The target is the transcription regulator TrmB N-terminal domain-containing protein.

Target sequence: MLEKYLQEIGLNDKEAAIYLALLQVDNSSVIDISKKTKINRSTIYFVLEGLGKKGLVSEVQVDKKVHYAAEPPERLETFVERQRVILEEQAKRLKDIIPEIKSIQRESGERPVVKYFEGRNGAISAYSEFYEINKTSNSKKGYFIYNRDLLQKVFTENERAKFVKIRTGKNVDPVSVYTNEDGNFNFGTPGMRARIDNEKYPILADITIIEDRIIASTLGGRVSSILIKSKDIAITIASLVQYINDVNKIKKGGE

Starting nanobody sequence: EVKLVESGGGLVQPGGSLRLSCAASGGTSDIYEDGWYRQTPGKQRDLVADILSPSFIYYGDSVKGRFTISRDNTKNTVYLQMNSLKPEDTAVYYCARIEYYGGPSNLTPTEYWGQGTQVTVSS

Predicted starting complex, target first:
Amino acid sequence: MLEKYLQEIGLNDKEAAIYLALLQVDNSSVIDISKKTKINRSTIYFVLEGLGKKGLVSEVQVDKKVHYAAEPPERLETFVERQRVILEEQAKRLKDIIPEIKSIQRESGERPVVKYFEGRNGAISAYSEFYEINKTSNSKKGYFIYNRDLLQKVFTENERAKFVKIRTGKNVDPVSVYTNEDGNFNFGTPGMRARIDNEKYPILADITIIEDRIIASTLGGRVSSILIKSKDIAITIASLVQYINDVNKIKKGGE
Amino acid sequence: EVKLVESGGGLVQPGGSLRLSCAASGGTSDIYEDGWYRQTPGKQRDLVADILSPSFIYYGDSVKGRFTISRDNTKNTVYLQMNSLKPEDTAVYYCARIEYYGGPSNLTPTEYWGQGTQVTVSS
């Protein structure tokens, strides 16, 4: 499909659609482009500006009105060649910059980074920051340790709603160890989840690990939250969560 | 499993009012979000109104100011008060509940849907 190829060489989906639509006519008004492409007029103006900067669209005057015309398809060759030259220059410059980037890595990335947040509002802020840093449209594993009852006991309905909003749209594949007073629970969603006995093995904190980042909140008394960036700590705790789930699966056929 | 039963639909004249009710049963979470959706033939369901908590209520642009969602947690029932009804509001209205499970950082959603109730606005 021609739209897909144009996107592969550097046009976004709207630029490709508008350029191809303009190739079918001598010139067009924004209104007619909008009708043909089903793209709103304000967006079309921005897209036409971008195409103009790429040398793919020009303005023409028709009866004292501004119309737009596609440049010949050969201009796509010029556009691609310009991108190639730019990339070559960027590649050359990158050789000089890599040592500087590595210096930053050694100065900051090797030591654990710890941030502390106080209270219930602090917890909301900490979880908001945690998921913003770890936001991803791709599925990632998350490792969770929690007491199912403590969220309800510690936070108000509106505060719990804030945690829902923070978590919404994050695509995380869960591996969990949890406890609750009830014992029996059907989650209704897929995921690896291992329950441990609340009386024998109490959980008084909420701990989450995604990649090299950990958030931990104390919920059994005073509410405090800690954000930790540490690969070694994250891997170690995640390994234990995974191990408990692996053992649980063998004993009960998994949950 | 959560079961949702809608009621209160029917035929009403333009400018009239209806109150939809959705009774929920069988839920296991204290953290849940209730919503009303509507669907006309050949189209996808549209979000009409949603309530997660008293501080997090959403209304679709076409119903804002005319419809009010509310929830009675003691009766486990969600309501949609529909005022100043227009022919464009004619649709099947569905109640939905999302239950959330887990701790603060692991709230995982599960969706449940009612079977729908017809609302018809015509003279």

All structures here are computed, so each effect on binding is a prediction rather than a measurement.

Should the binder carry N106Y, its affinity for the target is predicted to fall. In the starting design, Asn106 of CDR3 lies against target Phe144 and hydrogen-bonds to target Ser176. The variant cannot be placed reliably, so its contacts are unknown, but tyrosine may be too large for this partly polar site. The starting sequence remains the working design.

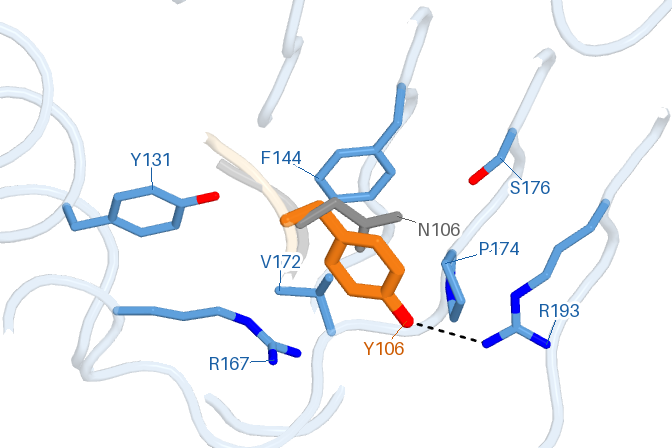
N106Y near target Phe144, Arg167 and Ser176, with the old side chain in gray, the new one in orange and target residues in blue. Here and below, any dashes link polar atoms that lie close in one sampled model; only those that persist from model to model count as bonds in the text.

The predicted consequence of G102Y is greatly weakened binding. Gly102, also in CDR3, only grazes target Tyr146 and Leu151, and the tyrosine variant yields no dependable complex. Light contact need not mean spare room: the loop may rely on glycine's small size or unusual backbone freedom. Glycine stays.

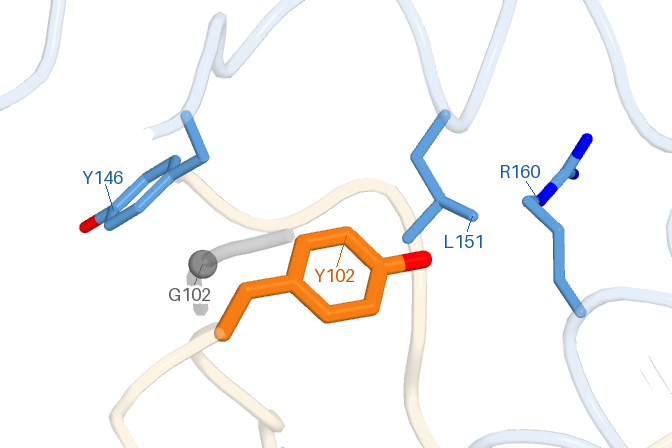
G102Y laid onto the earlier design's pose, beside target Tyr146, Leu151 and Arg160.

With S105H in place, the binder is expected to bind far worse. Ser105 of CDR3 rests against target Tyr127 and Thr208, hydrogen-bonds to target Asp206 and Thr208, and bonds through its backbone to target Tyr131. The variant's binding mode is uncertain, but an imidazole ring probably crowds a site that accommodates a small hydroxyl. The substitution is dropped.

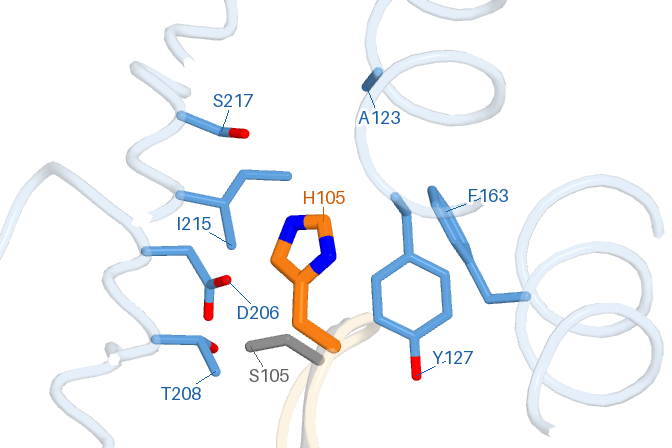
S105H among target Tyr127, Phe163, Asp206 and Thr208.

G102F is computed to be strongly unfavorable. It replaces the same CDR3 glycine that brushes target Tyr146 and Leu151, and again no trustworthy arrangement emerges. Since phenylalanine lacks tyrosine's hydroxyl, that group is unlikely to explain the earlier loss. The working design is unchanged.

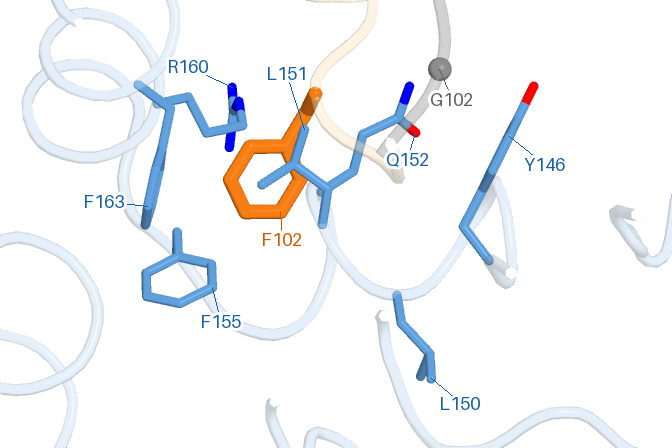
G102F laid onto the earlier design's pose, near target Tyr146, Leu151, Phe155 and Phe163.

If the binder carries S55E, its predicted affinity rises. Ser55 of CDR2 sits against target Asn158 and hydrogen-bonds to it through both backbone and side chain. Glutamate keeps the packing and the backbone bond, and its charge may suit nearby target Lys162, although no salt bridge appears. Elsewhere, binder Ile31 gains contact with target Arg148, the backbone of binder Gly102 hydrogen-bonds to that arginine, and binder Thr108 loses contact with target Thr189. The benefit may therefore be partly indirect. S55E enters the working design.

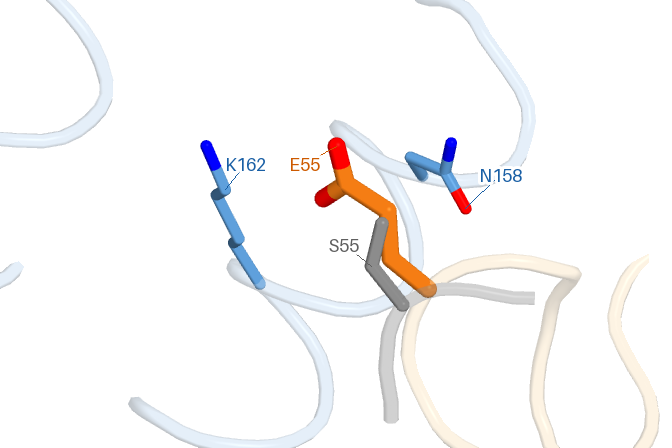
S55E beside target Asn158 and Lys162.

The modelled consequence of T28N is strengthened binding. Thr28 of CDR1 makes only glancing contact with target Phe185 and Asn186, whereas asparagine settles against Phe185. A flat amide can lie well against an aromatic ring, which may account for the gain. The working design becomes T28N/S55E.

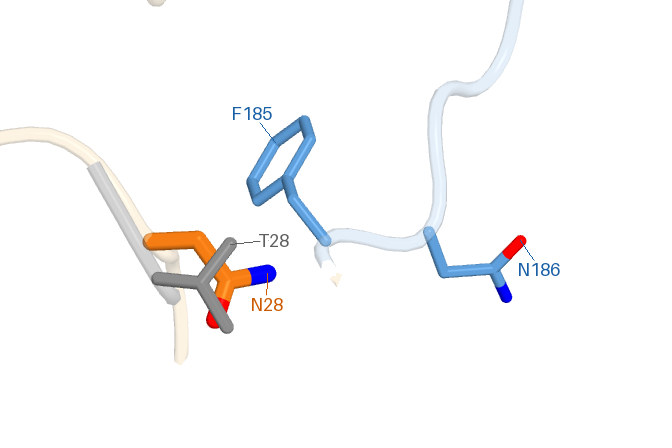
T28N beside target Phe185 and Asn186.

With I31Y in place, predicted binding is much poorer. Ile31 of CDR1 nestles against target Arg148, Leu151 and Arg160, of which tyrosine retains only Arg160. Binder Ser29 also loses a hydrogen bond to target Arg148, and a new contact between binder Leu107 and target Arg167 does not compensate. A compact aliphatic group seems better matched than a long ring to the leucine and the arginines' hydrocarbon stems. Isoleucine is retained.

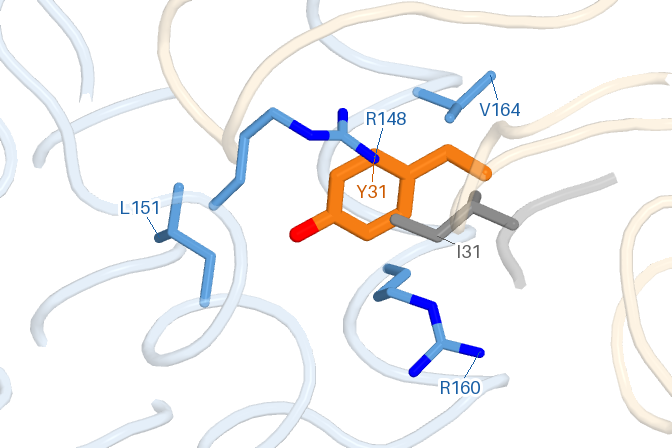
I31Y among target Arg148, Leu151, Arg160 and Val164.

S105G is predicted to be favorable against this target. In the working design, binder Ser105 touches target Tyr127 and Thr208 and hydrogen-bonds to the latter. Glycine gives up these contacts but restores the backbone hydrogen bond to target Tyr131 seen in the starting design. Together with the histidine result, this suggests that small size and backbone placement matter more here than the hydroxyl. The working design becomes T28N/S55E/S105G.

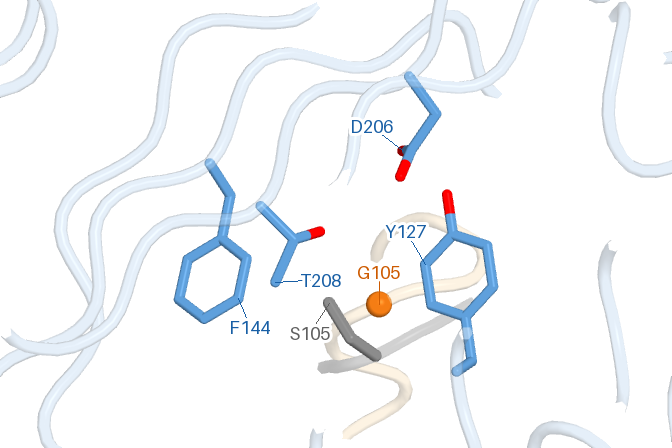
S105G among target Tyr127, Phe144, Asp206 and Thr208.

Should the binder carry G103R, its affinity is expected to fall sharply. Gly103 of CDR3 skims target Tyr146, Leu151 and Asp206. Although arginine could in principle pair with the aspartate, the variant finds no convincing placement, perhaps because the loop cannot house so long a side chain. It is not adopted.

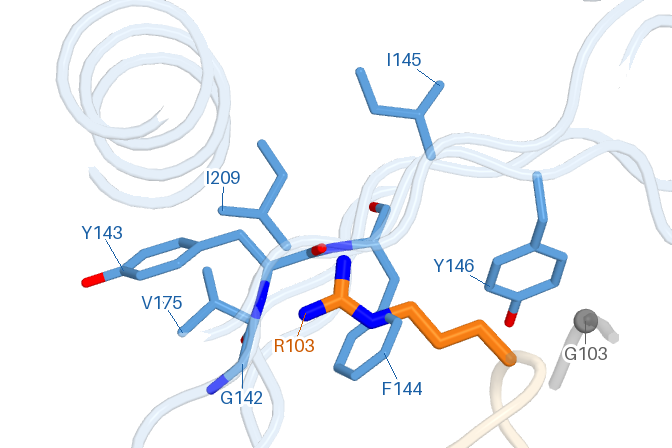
G103R laid onto the earlier design's pose, near target Phe144, Ile145, Tyr146 and Val175.

The computed consequence of F56M is essentially preserved binding. Phe56 of CDR2 lies across Ala161, Lys162 and Lys165 on a target helix, and methionine covers the same residues. This patch, formed by a methyl group and lysine stems, appears to accept a nonpolar partner with or without a ring. Absent a clear gain, phenylalanine stays.

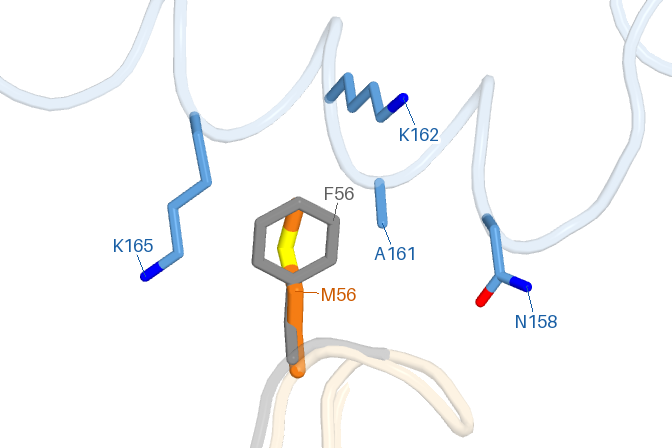
F56M beside target Asn158, Ala161, Lys162 and Lys165.

With N28H in place, the binder is predicted to bind about as well as before. Asn28 of CDR1 now only brushes target Phe185 and Asn186, so its earlier packing appears variable. Histidine rests against Phe185. Elsewhere, binder Asn73 gains a hydrogen bond to target Glu157 and binder Leu107 meets target Leu151, while binder Ile31 and Pro54 lose contact with target Arg148 and Glu157, respectively. These changes may cancel out, and asparagine is kept.

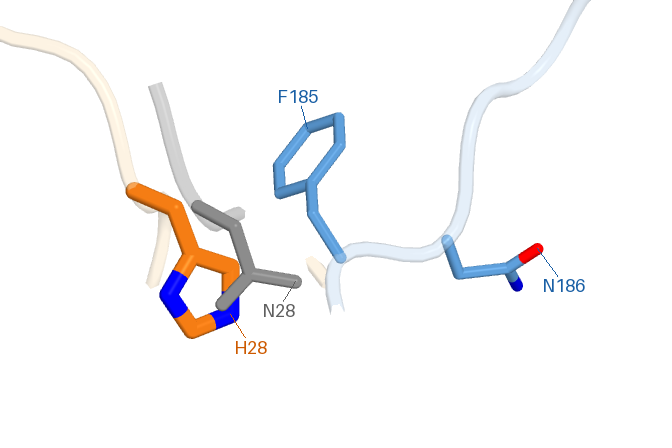
N28H beside target Phe185 and Asn186.

G102N is modelled as highly unfavorable. Binder Gly102 now hydrogen-bonds through its backbone to target Arg148, while the asparagine variant has no well-defined bound position. Even a modest polar side chain thus fares badly, which points to a need for glycine itself. The variant is set aside.

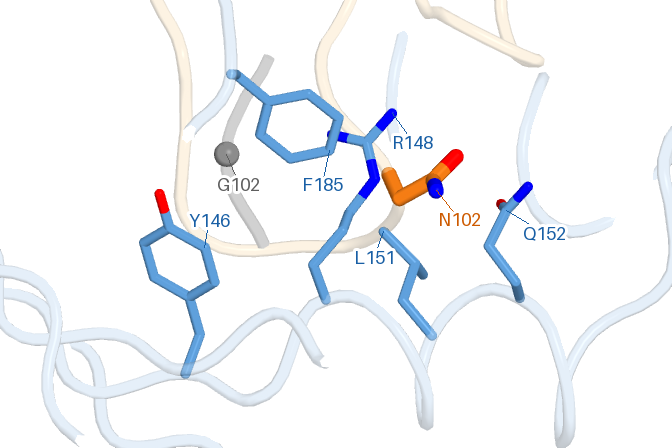
G102N laid onto the earlier design's pose, near target Tyr146, Arg148, Leu151 and Gln152.

If G102F is introduced into the current working design, predicted affinity again drops steeply. This time a complex can be modelled, but the binder shifts. Its Phe102 meets target Leu151, Arg160 and Phe163, and its backbone bond moves from target Arg148 to Arg167, which also bonds to the backbone of binder Gly103. Binder Glu33 and Glu55 gain salt bridges to target Lys165 and Lys162, respectively. However, binder Ser29 loses its bond to target Arg148, and binder Ile31 leaves target Arg148 and Leu151. The new contacts apparently cannot replace the original seating around Arg148, and glycine remains.

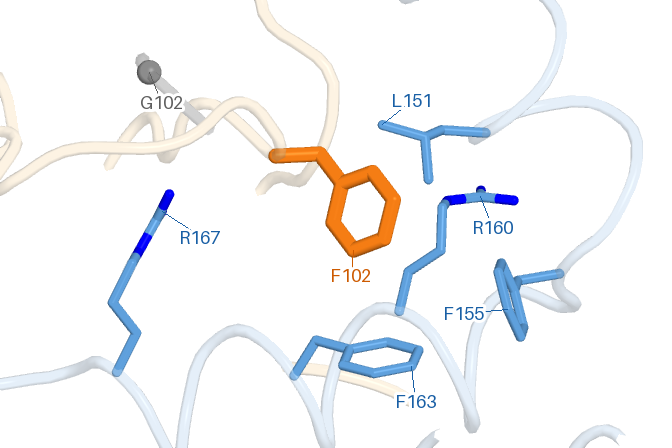
G102F with the old binder laid onto the new pose, near target Leu151, Arg160, Phe163 and Arg167.

The expected consequence of P104Q is much weaker binding. Pro104 of CDR3 fits against target Tyr127, Leu151, Phe163 and Asp206, whereas the glutamine variant gives no reliable structure of the complex. Proline probably both fills this largely hydrophobic site and stiffens a glycine-rich loop, roles that a flexible polar side chain would serve poorly. Proline is retained.

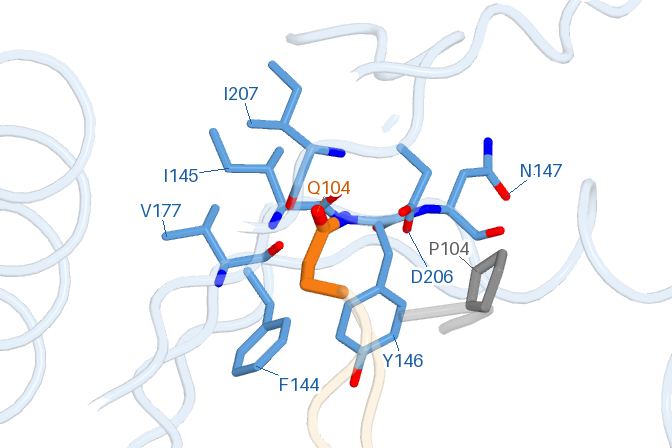
P104Q laid onto the earlier design's pose, near target Phe144, Tyr146 and Asp206.

The best design overall is T28N/S55E/S105G, which has a confidently modelled interface and is predicted to bind far better than the starting nanobody.

Final sequence: EVKLVESGGGLVQPGGSLRLSCAASGGNSDIYEDGWYRQTPGKQRDLVADILSPEFIYYGDSVKGRFTISRDNTKNTVYLQMNSLKPEDTAVYYCARIEYYGGPGNLTPTEYWGQGTQVTVSS

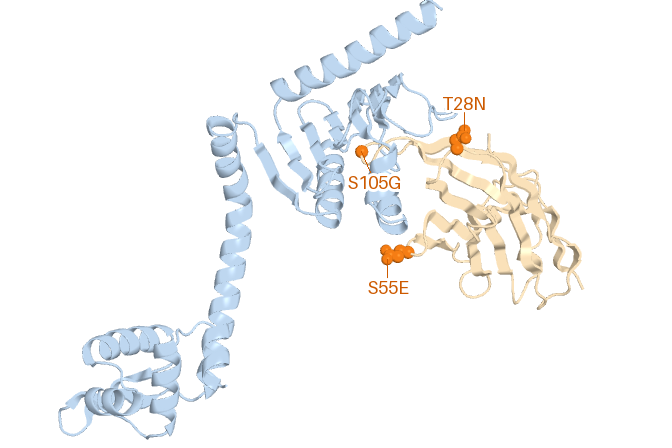
The whole final complex, with the target in pale blue, the binder in pale orange and the side chains that differ from the start as orange spheres.

For this target, the predictions favor a CDR3 with little bulk around its proline: glycine at binder positions 102, 103 and 105, with Pro104 against target Tyr127, Leu151 and Phe163. The loop's backbone hydrogen-bonds to target Arg148 and Tyr131. Beside it, binder Asn106 offers a small polar group near target Phe144 and Arg167, and binder Leu107, which is not varied, covers target Phe163 and Val164.

In CDR1, the models favor aliphatic Ile31, supported by polar contacts from binder Ser29 and Asp30 around target Arg148 and Gln152, with asparagine or histidine at position 28. In CDR2, they favor glutamate at 55, beside target Asn158, and phenylalanine or methionine at 56, along the same helix. They disfavor side chains at binder position 102, arginine at 103, glutamine at 104, and aromatic rings at 31, 105 or 106. Additional contacts are unlikely to help if they displace the binder from target Arg148.